A phenylalanine sits in the tail of the molybdopterin synthase sulfur carrier subunit, just after a pair of prolines and shortly before the terminal glycines. This tail, together with neighbouring strands and an acidic loop, formed the target site for a nanobody. All structures and binding effects described here were computed and would need testing by experiment.

Target sequence: MVEVRYFAGAADAAGTSAETLDATPDITVGELKALLSARHGARLAPVLDVAVFLVGDEMIRDDARTVGPRVDVLPPFAGG

Starting nanobody: QVQLQESGGGLVQPGGSLRLSCAASGSDISIAYVGWYRQAPGKQREPVAISFSVDLLDYAEPVKGRFTISRDNAQNKVYLQMNSLKPEDTAVYYCWLLSSVTETLSWGQGTQVTVSS

Here is the predicted structure of the unmutated complex.
């Protein structure tokens, strides 16, 4: 099980502030993005392309990193 | 090394108000995400209010309309105004910062808020 929490525009796009996926915590960030895009479609997919992802207390830049039990989806940094 | 120091917690009756403050050093909050999380006994730490910018704020549903997050970028401080407090708001409240420069997350030591009659 993987818990996903959405913030600001990501929550608007997902239609919820949180959800639990029936997926192993061993999936990668890239695989998580694909699952969430398939689940939520065109509203969420472009948001995920630019979002800040937190796994535990770490900001993740590498889509090959495994997600663990909880992932936070934050808006992208402005200007950067 | 980012350091966050919370203050303003305490004991208050239901319906009362408290204002939490967080003084940041080692990071410029004007270019950071800043906010407040809380942890009640036996529960996981949860987000309360986050300021992604002066104009982009996110509030947890249980606190909407009662809590207000704000910044003072000149003093490098973050505030949480908590009104209409309820017993279920009882928790340790943590200041939280995500630096856009170092891309590292920092937590304060926490301040206890207790709402009890």
């Amino acid at each position: 099980m993987v818990e996903v929490r959405y913030f600001a525009g990501a929550a608007d796009a997902a239609g919820t502030s949180a959800e639990t996926l029936d997926a192993t915590p061993d999936i990668t960030v890239g695989e998580l993005k694909a699952l969430l895009s398939a689940r939520h479609g065109a509203r969420l997919a472009p948001v995920l392309d630019v979002a800040v992802f937190l796994v535990g207390d770490e900001m993740i830049r590498d889509d090959a990193r495994t997600v663990g039990p909880r992932v936070d989806v934050l808006p992208p940094f402005a200007g950067g | 090394q980012v350091q966050l120091q919370e203050s303003g917690g305490g004991l208050v009756q239901p319906g009362g108000s408290l204002r939490l403050s967080c003084a940041a050093s080692g990071s410029d909050i004007s270019i950071a995400y800043v906010g407040w999380y809380r942890q009640a006994p036996g529960k996981q730490r949860e987000p309360v209010a986050i300021s992604f910018s002066v104009d982009l704020l996110d509030y947890a549903e249980p606190v909407k309309g009662r809590f207000t997050i704000s910044r003072d970028n000149a003093q490098n401080k973050v505030y949480l105004q908590m009104n209409s407090l309820k017993p279920e708001d009882t928790a340790v409240y943590y200041c939280w910062l995500l630096s856009s420069v170092t891309e590292t997350l920092s937590w304060g030591q926490g301040t206890q808020v207790t709402v009890s009659s």

Residues are numbered sequentially along each chain, without an antibody numbering scheme. Every edit was made in the binder, and each mutant was built on the running best and compared with it.

D58K and S99L together gave a much lower predicted affinity, and no reliable bound structure emerged. In CDR2, the binder's Asp58 had rested against target Phe7 and hydrogen-bonded to the backbone of target Ala8, while Ser99 in CDR3 only grazed target Phe77. Lysine cannot accept such a bond, which may explain the loss, although the leucine could also have contributed.

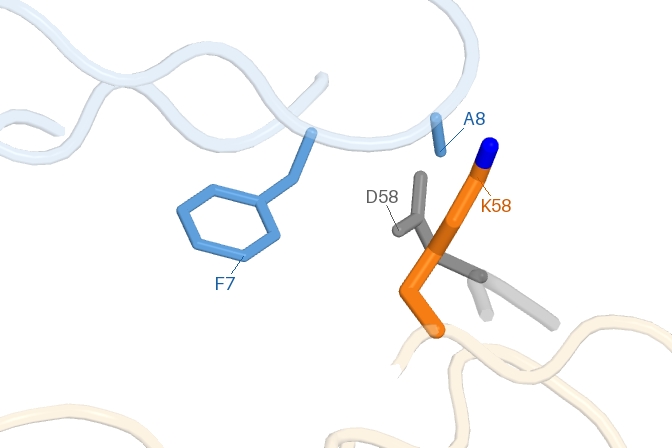
D58K beside target Phe7 and Ala8, with the old side chain in gray, the new one in orange and target residues in blue. Here and below, any dashes link polar atoms that lie close in one sampled model; the text counts only contacts that most of the models share.

The predicted effect of L56Q was negative. The binder's Leu56, also in CDR2, had lain against target Ala8 and Pro75, whereas glutamine reached only the proline. A polar amide was probably a poorer cover for this small nonpolar patch.

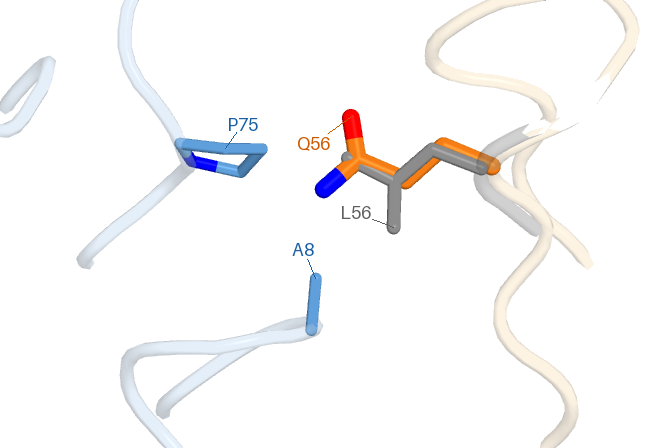
L56Q with target Ala8 and Pro75.

L105R raised the predicted affinity. In CDR3, leucine had offered only nonpolar contact to the target's charged Asp57. Arginine formed a salt bridge with it, leaned on target Leu54 and hydrogen-bonded to the backbone of target Gly56, while its own main chain bonded to that of Asp57. This polar match to the acidic loop likely explained the gain, and the mutant became the running best.

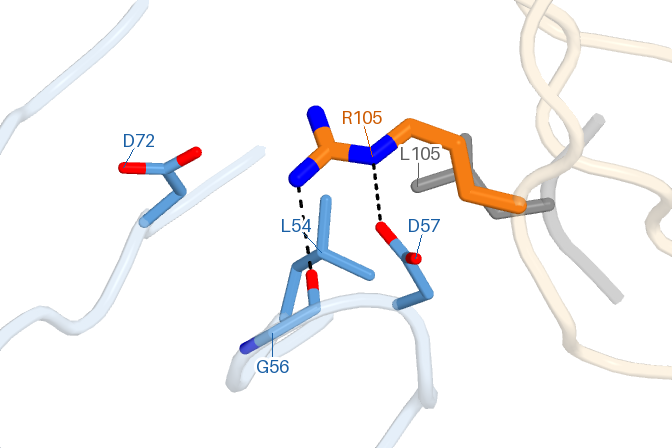
L105R with target Leu54, Gly56, Asp57 and Asp72.

Combining Y33L with D58M had a strongly negative predicted effect, leaving the binding mode uncertain. The binder's Tyr33, in CDR1, had pressed against target Leu74, Pro75 and Phe77 and hydrogen-bonded to the backbone from Pro75 to Phe77. The mutant removed both that ring and the carboxylate that bonded to target Ala8, so neither edit could be blamed alone.

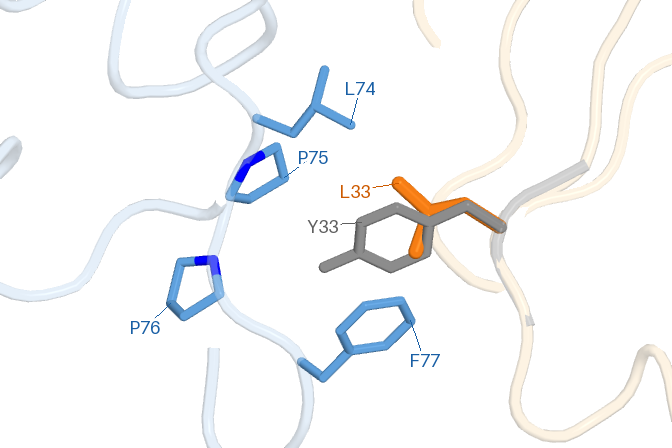
Y33L, laid onto the earlier design's pose, with target Leu74, Pro75, Pro76 and Phe77.

With Y33F, predicted affinity was higher, and the edit was carried forward. Removing the hydroxyl ended the hydrogen bonds to the target's tail, but the ring still nestled against target Leu74 and Phe77 and met Pro76 instead of Pro75. A buried hydroxyl must give up its bonds to water, and here its new bonds may not have repaid that cost.

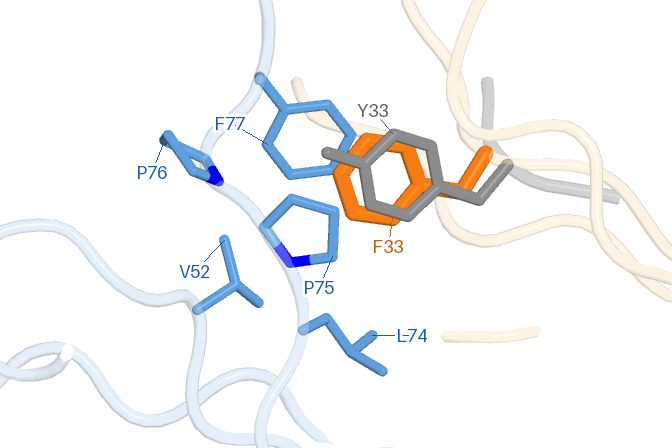
Y33F with target Leu74, Pro75, Pro76 and Phe77.

S100I left the predicted affinity essentially unchanged and was not kept. Isoleucine at this CDR3 position touched target Phe77, as serine had, without finding another partner. Elsewhere, the binder's Pro47 gained contact with target Arg5, while its Phe33 lost contact with target Pro76.

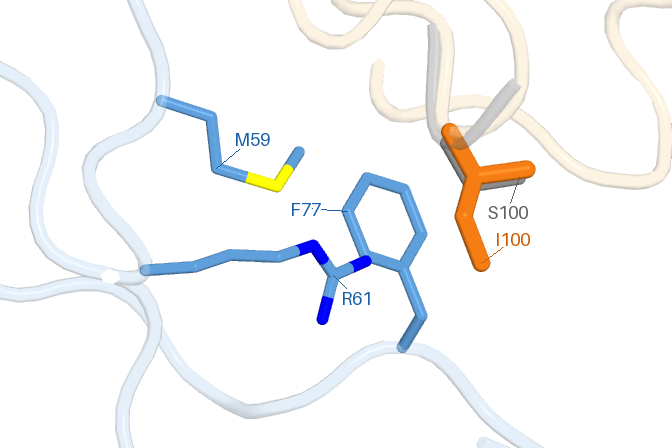
S100I with target Met59, Arg61 and Phe77.

For A32M with S100V, the predicted effect was negative. Methionine in CDR1 merely brushed target Phe77, like the alanine before it, and valine kept the serine's contact with that ring. The binder's Arg105 even gained a salt bridge to target Asp72, so the contacts did not explain the decline.

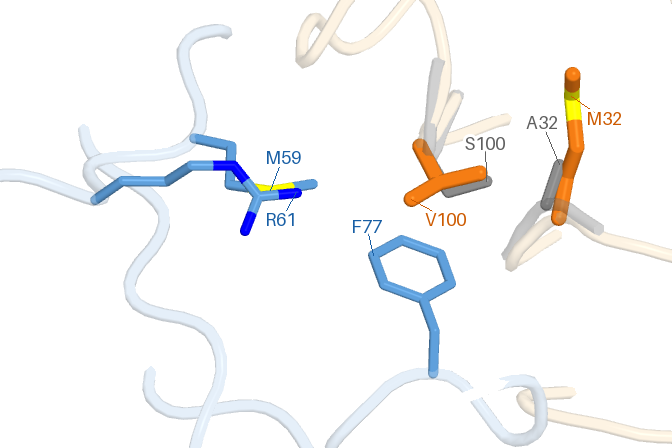
S100V and A32M with target Met59, Arg61 and Phe77.

Predicted affinity fell sharply with F52Y and D58N. In CDR2, the binder's Phe52 had fitted among target Phe7, Ala8, Leu74 and Pro75. Tyrosine lost the contact with Phe7, and the binder's Phe33 lost target Pro76. Asparagine preserved the hydrogen bond to target Ala8 but removed a charge. Either a hydroxyl in a nonpolar cluster or the missing charge could have been responsible.

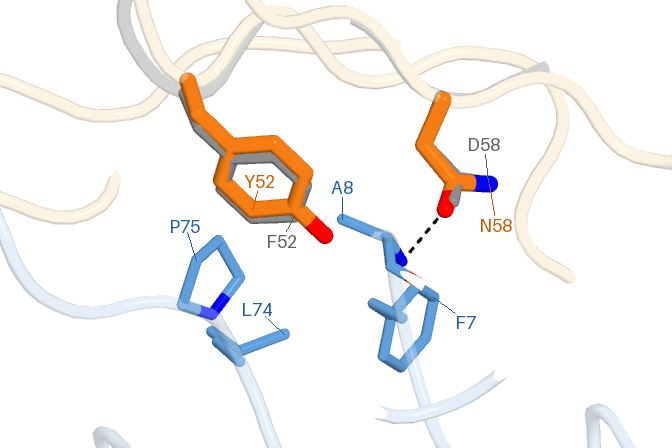
F52Y and D58N with target Phe7, Ala8, Leu74 and Pro75.

S100M with R105S had a positive predicted effect, and this mutant became the running best. The long, flexible methionine touched target Met59 as well as Phe77. Serine gave up the arginine's salt bridge and its contacts with target Leu54 and Gly56, but hydrogen-bonded to target Asp57 and kept the main-chain bond to it.

The tail's contacts also changed. The binder's Ser30 and Asn73 bonded to the backbone of target Gly80, and its Ile31 met target Phe77, while its Phe33 and Leu98 lost target Pro76 and Phe77, respectively. The gain may have come from this wider rearrangement and could not be assigned to one edit.

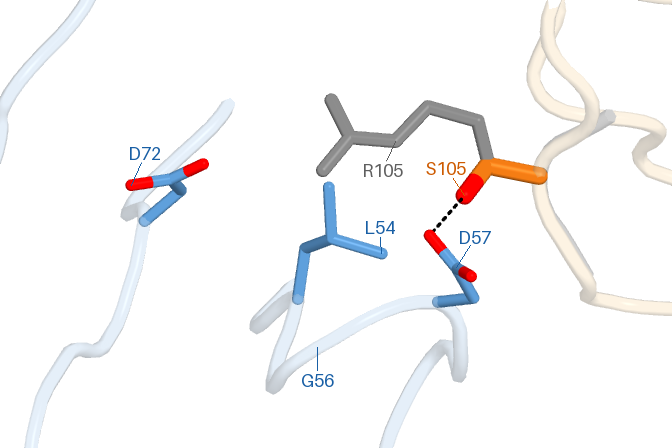
R105S with target Leu54, Gly56, Asp57 and Asp72.

I50M plus S53K, both in CDR2, lowered the predicted affinity greatly. The binder's Ile50 had rested on target Phe7, but methionine only skimmed target Ala8. Lysine found no lasting partner where serine had lightly touched target Gly79 and Gly80. The binder shifted, its Ser30 and Ile31 let go of the tail, and its Leu56 left target Ala8. The longer side chains apparently did not suit the earlier fit.

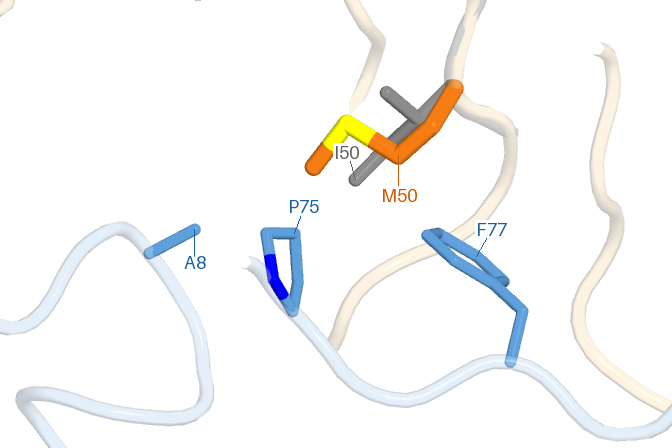
I50M with target Ala8, Pro75 and Phe77, the old binder laid onto the new pose.

The predicted effect of L98Q was strongly negative, and the mutant could not be placed on the target with confidence. The binder's Leu98, in CDR3, had lain against target Leu54 and Met59. Glutamine is similar in size, so the likely problem was a polar group pressed against these hydrophobic side chains.

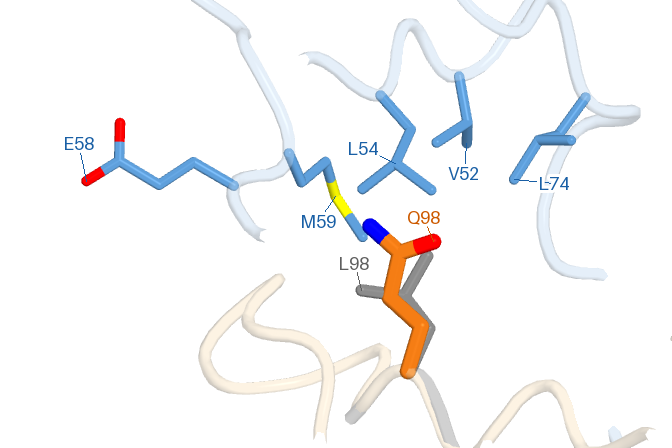
L98Q, laid onto the earlier design's pose, with target Val52, Leu54, Met59 and Leu74.

S30Q made little difference to predicted affinity and was set aside. The main-chain hydrogen bond from this CDR1 position to target Gly80 disappeared, and glutamine made only glancing contact with target Phe77 and Gly80. That bond therefore seemed dispensable.

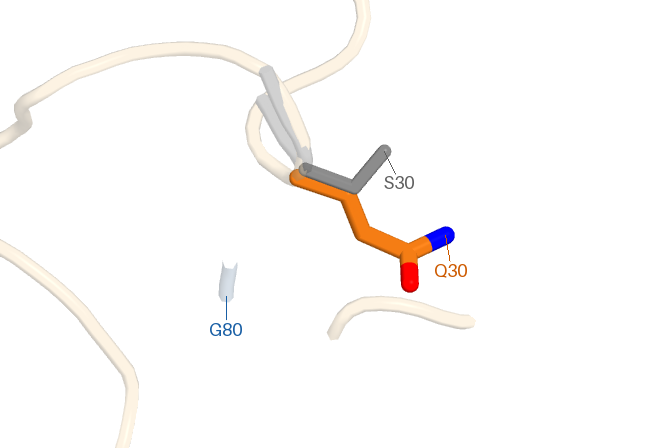
S30Q with target Gly80.

Predicted affinity was lower for S30L with F52L. The binder's Leu30 kept the main-chain bond to target Gly80 and added contact with it, although the neighbouring Ile31 lost target Phe77. The binder's Leu52 still touched target Leu74 and Pro75 but no longer reached Phe7 or Ala8. New contacts elsewhere with target Arg5 and Ala8 did not compensate. The missing ring was a plausible cause, though it was not tested alone.

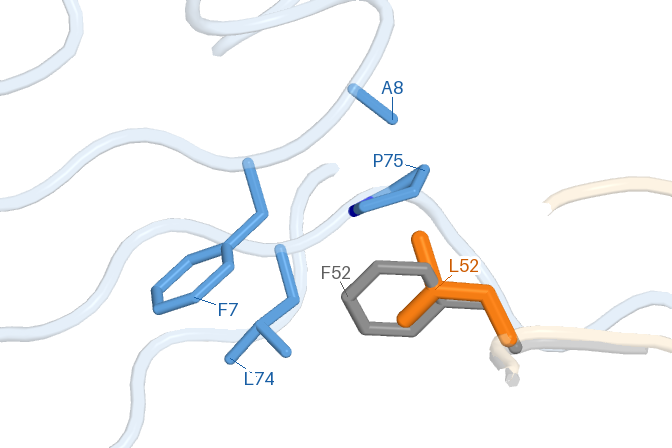
F52L with target Phe7, Ala8, Leu74 and Pro75.

Pairing E103I with S105R produced a large drop in predicted affinity. In CDR3, the binder's Glu103 had formed a salt bridge with target Arg61. Isoleucine kept the contact and main-chain bond with target Met59 but lost Arg61 altogether, while arginine restored its earlier interactions with the acidic loop. Since arginine had helped there before, the broken salt bridge was the likelier cause, although arginine might also have suited this newer background less well.

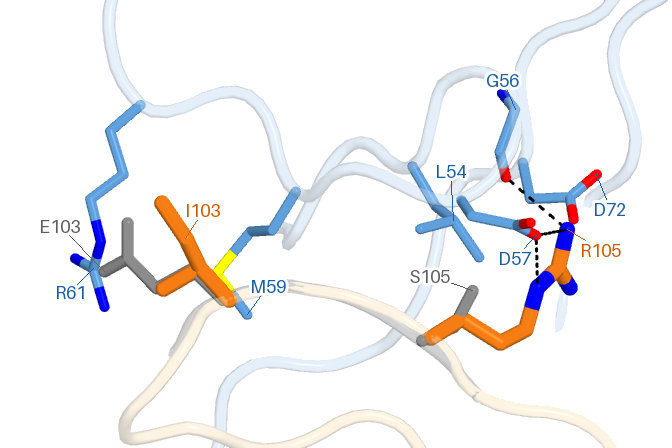
E103I and S105R with target Leu54, Gly56, Asp57, Met59 and Arg61.

M100I and T104I, both in CDR3, had a negative predicted effect. The binder's Ile100 touched target Phe77 but not Met59, and its Ile104 leaned on target Glu58 where threonine had grazed Asp57. The binder's Leu98 regained target Phe77, but the tail contacts of its Ser30, Ile31 and Asn73 vanished. Those contacts had arrived with Met100 and now left with it, suggesting that methionine supported them.

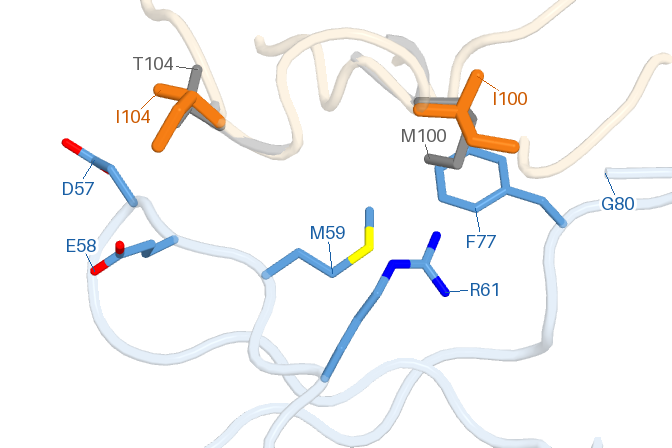
M100I and T104I with target Asp57, Glu58, Met59, Phe77 and Gly80.

After S105E, predicted affinity was far lower, and no dependable complex was obtained. The binder's serine had hydrogen-bonded to target Asp57, whereas glutamate would bring a negative charge up to that residue and the adjacent Glu58. Repulsion would fit the tolerance of leucine, arginine and serine at this position.

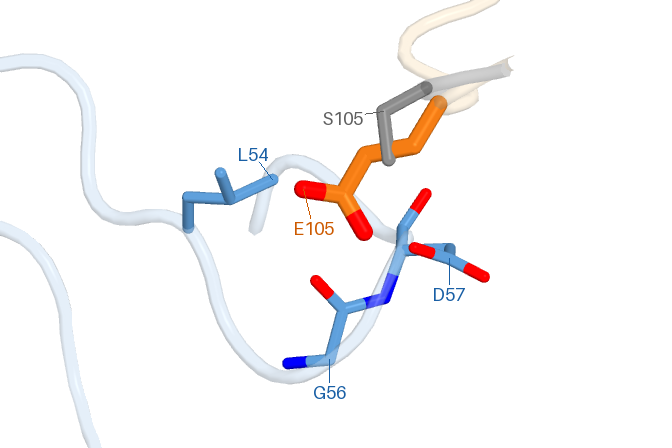
S105E, laid onto the earlier design's pose, with target Leu54, Gly56 and Asp57.

The predicted effect of I31F was neutral, so the running best stood. Isoleucine in CDR1 had sat against target Phe77, while the larger phenylalanine only brushed it. Supplying another aromatic ring did not create a useful stack.

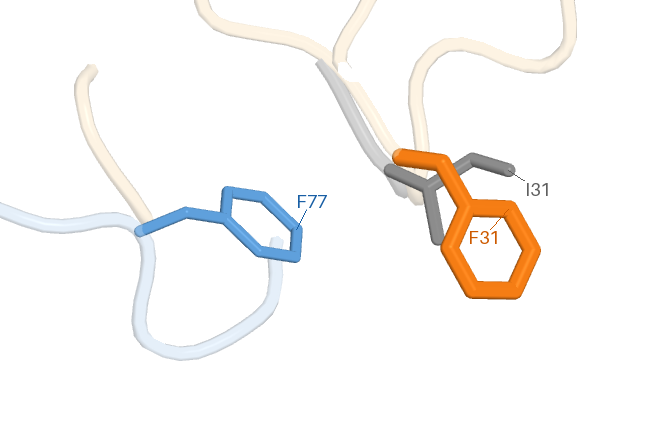
I31F with target Phe77.

I31T with L56Y also left the predicted affinity about level and was not adopted. Threonine loosened the contact with target Phe77. Tyrosine covered target Ala8 and Pro75, as leucine had, and added a hydrogen bond to the backbone of target Gly9, while the binder's Asp58 gained contact with Ala8. Small gains and losses may have cancelled.

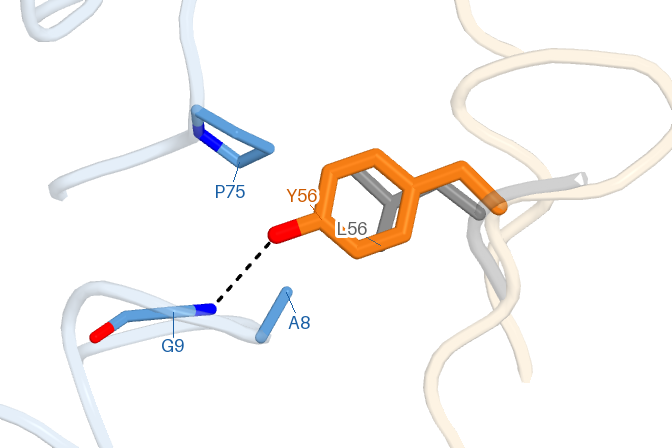
L56Y with target Ala8, Gly9 and Pro75.

The overall best design differed from the start by Y33F, S100M and L105S. Its predicted affinity was much higher, and its interface was modelled with confidence.

Final nanobody: QVQLQESGGGLVQPGGSLRLSCAASGSDISIAFVGWYRQAPGKQREPVAISFSVDLLDYAEPVKGRFTISRDNAQNKVYLQMNSLKPEDTAVYYCWLLSMVTETSSWGQGTQVTVSS

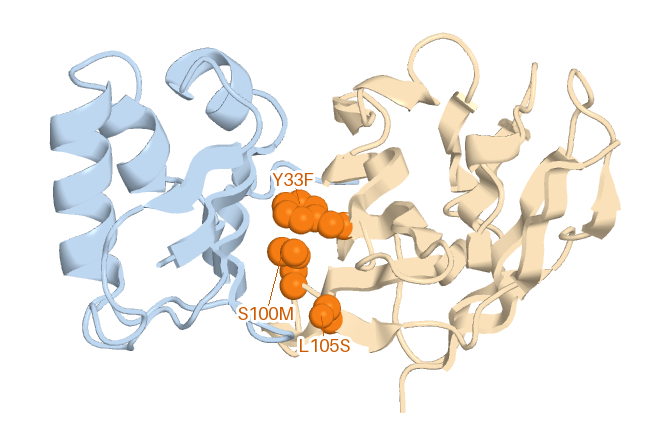
The final complex, with the target in pale blue, the binder in pale orange and side chains that differ from the start as orange spheres.

The predictions favored a hydrophobic core with polar partners at its edges. On the binder, that meant Phe33, without a hydroxyl, against target Leu74 and Phe77, and Leu98 against target Leu54 and Met59. Position 56 suited a side chain able to cover target Ala8 and Pro75. Evidence from paired edits also favored Phe52 among target Phe7, Ala8, Leu74 and Pro75, Ile50 on target Phe7, and Met100 spanning target Met59 and Phe77.

At the edges, the favored binder residues were a hydrogen-bond donor such as serine or arginine at 105 for target Asp57 and, less certainly, Glu103 for target Arg61 and Asp58 for the backbone of target Ala8. Binder positions 30 and 31 appeared tolerant. The predictions argued most clearly against glutamine at binder positions 56 and 98, and against a negative charge at 105, facing the target's acidic loop.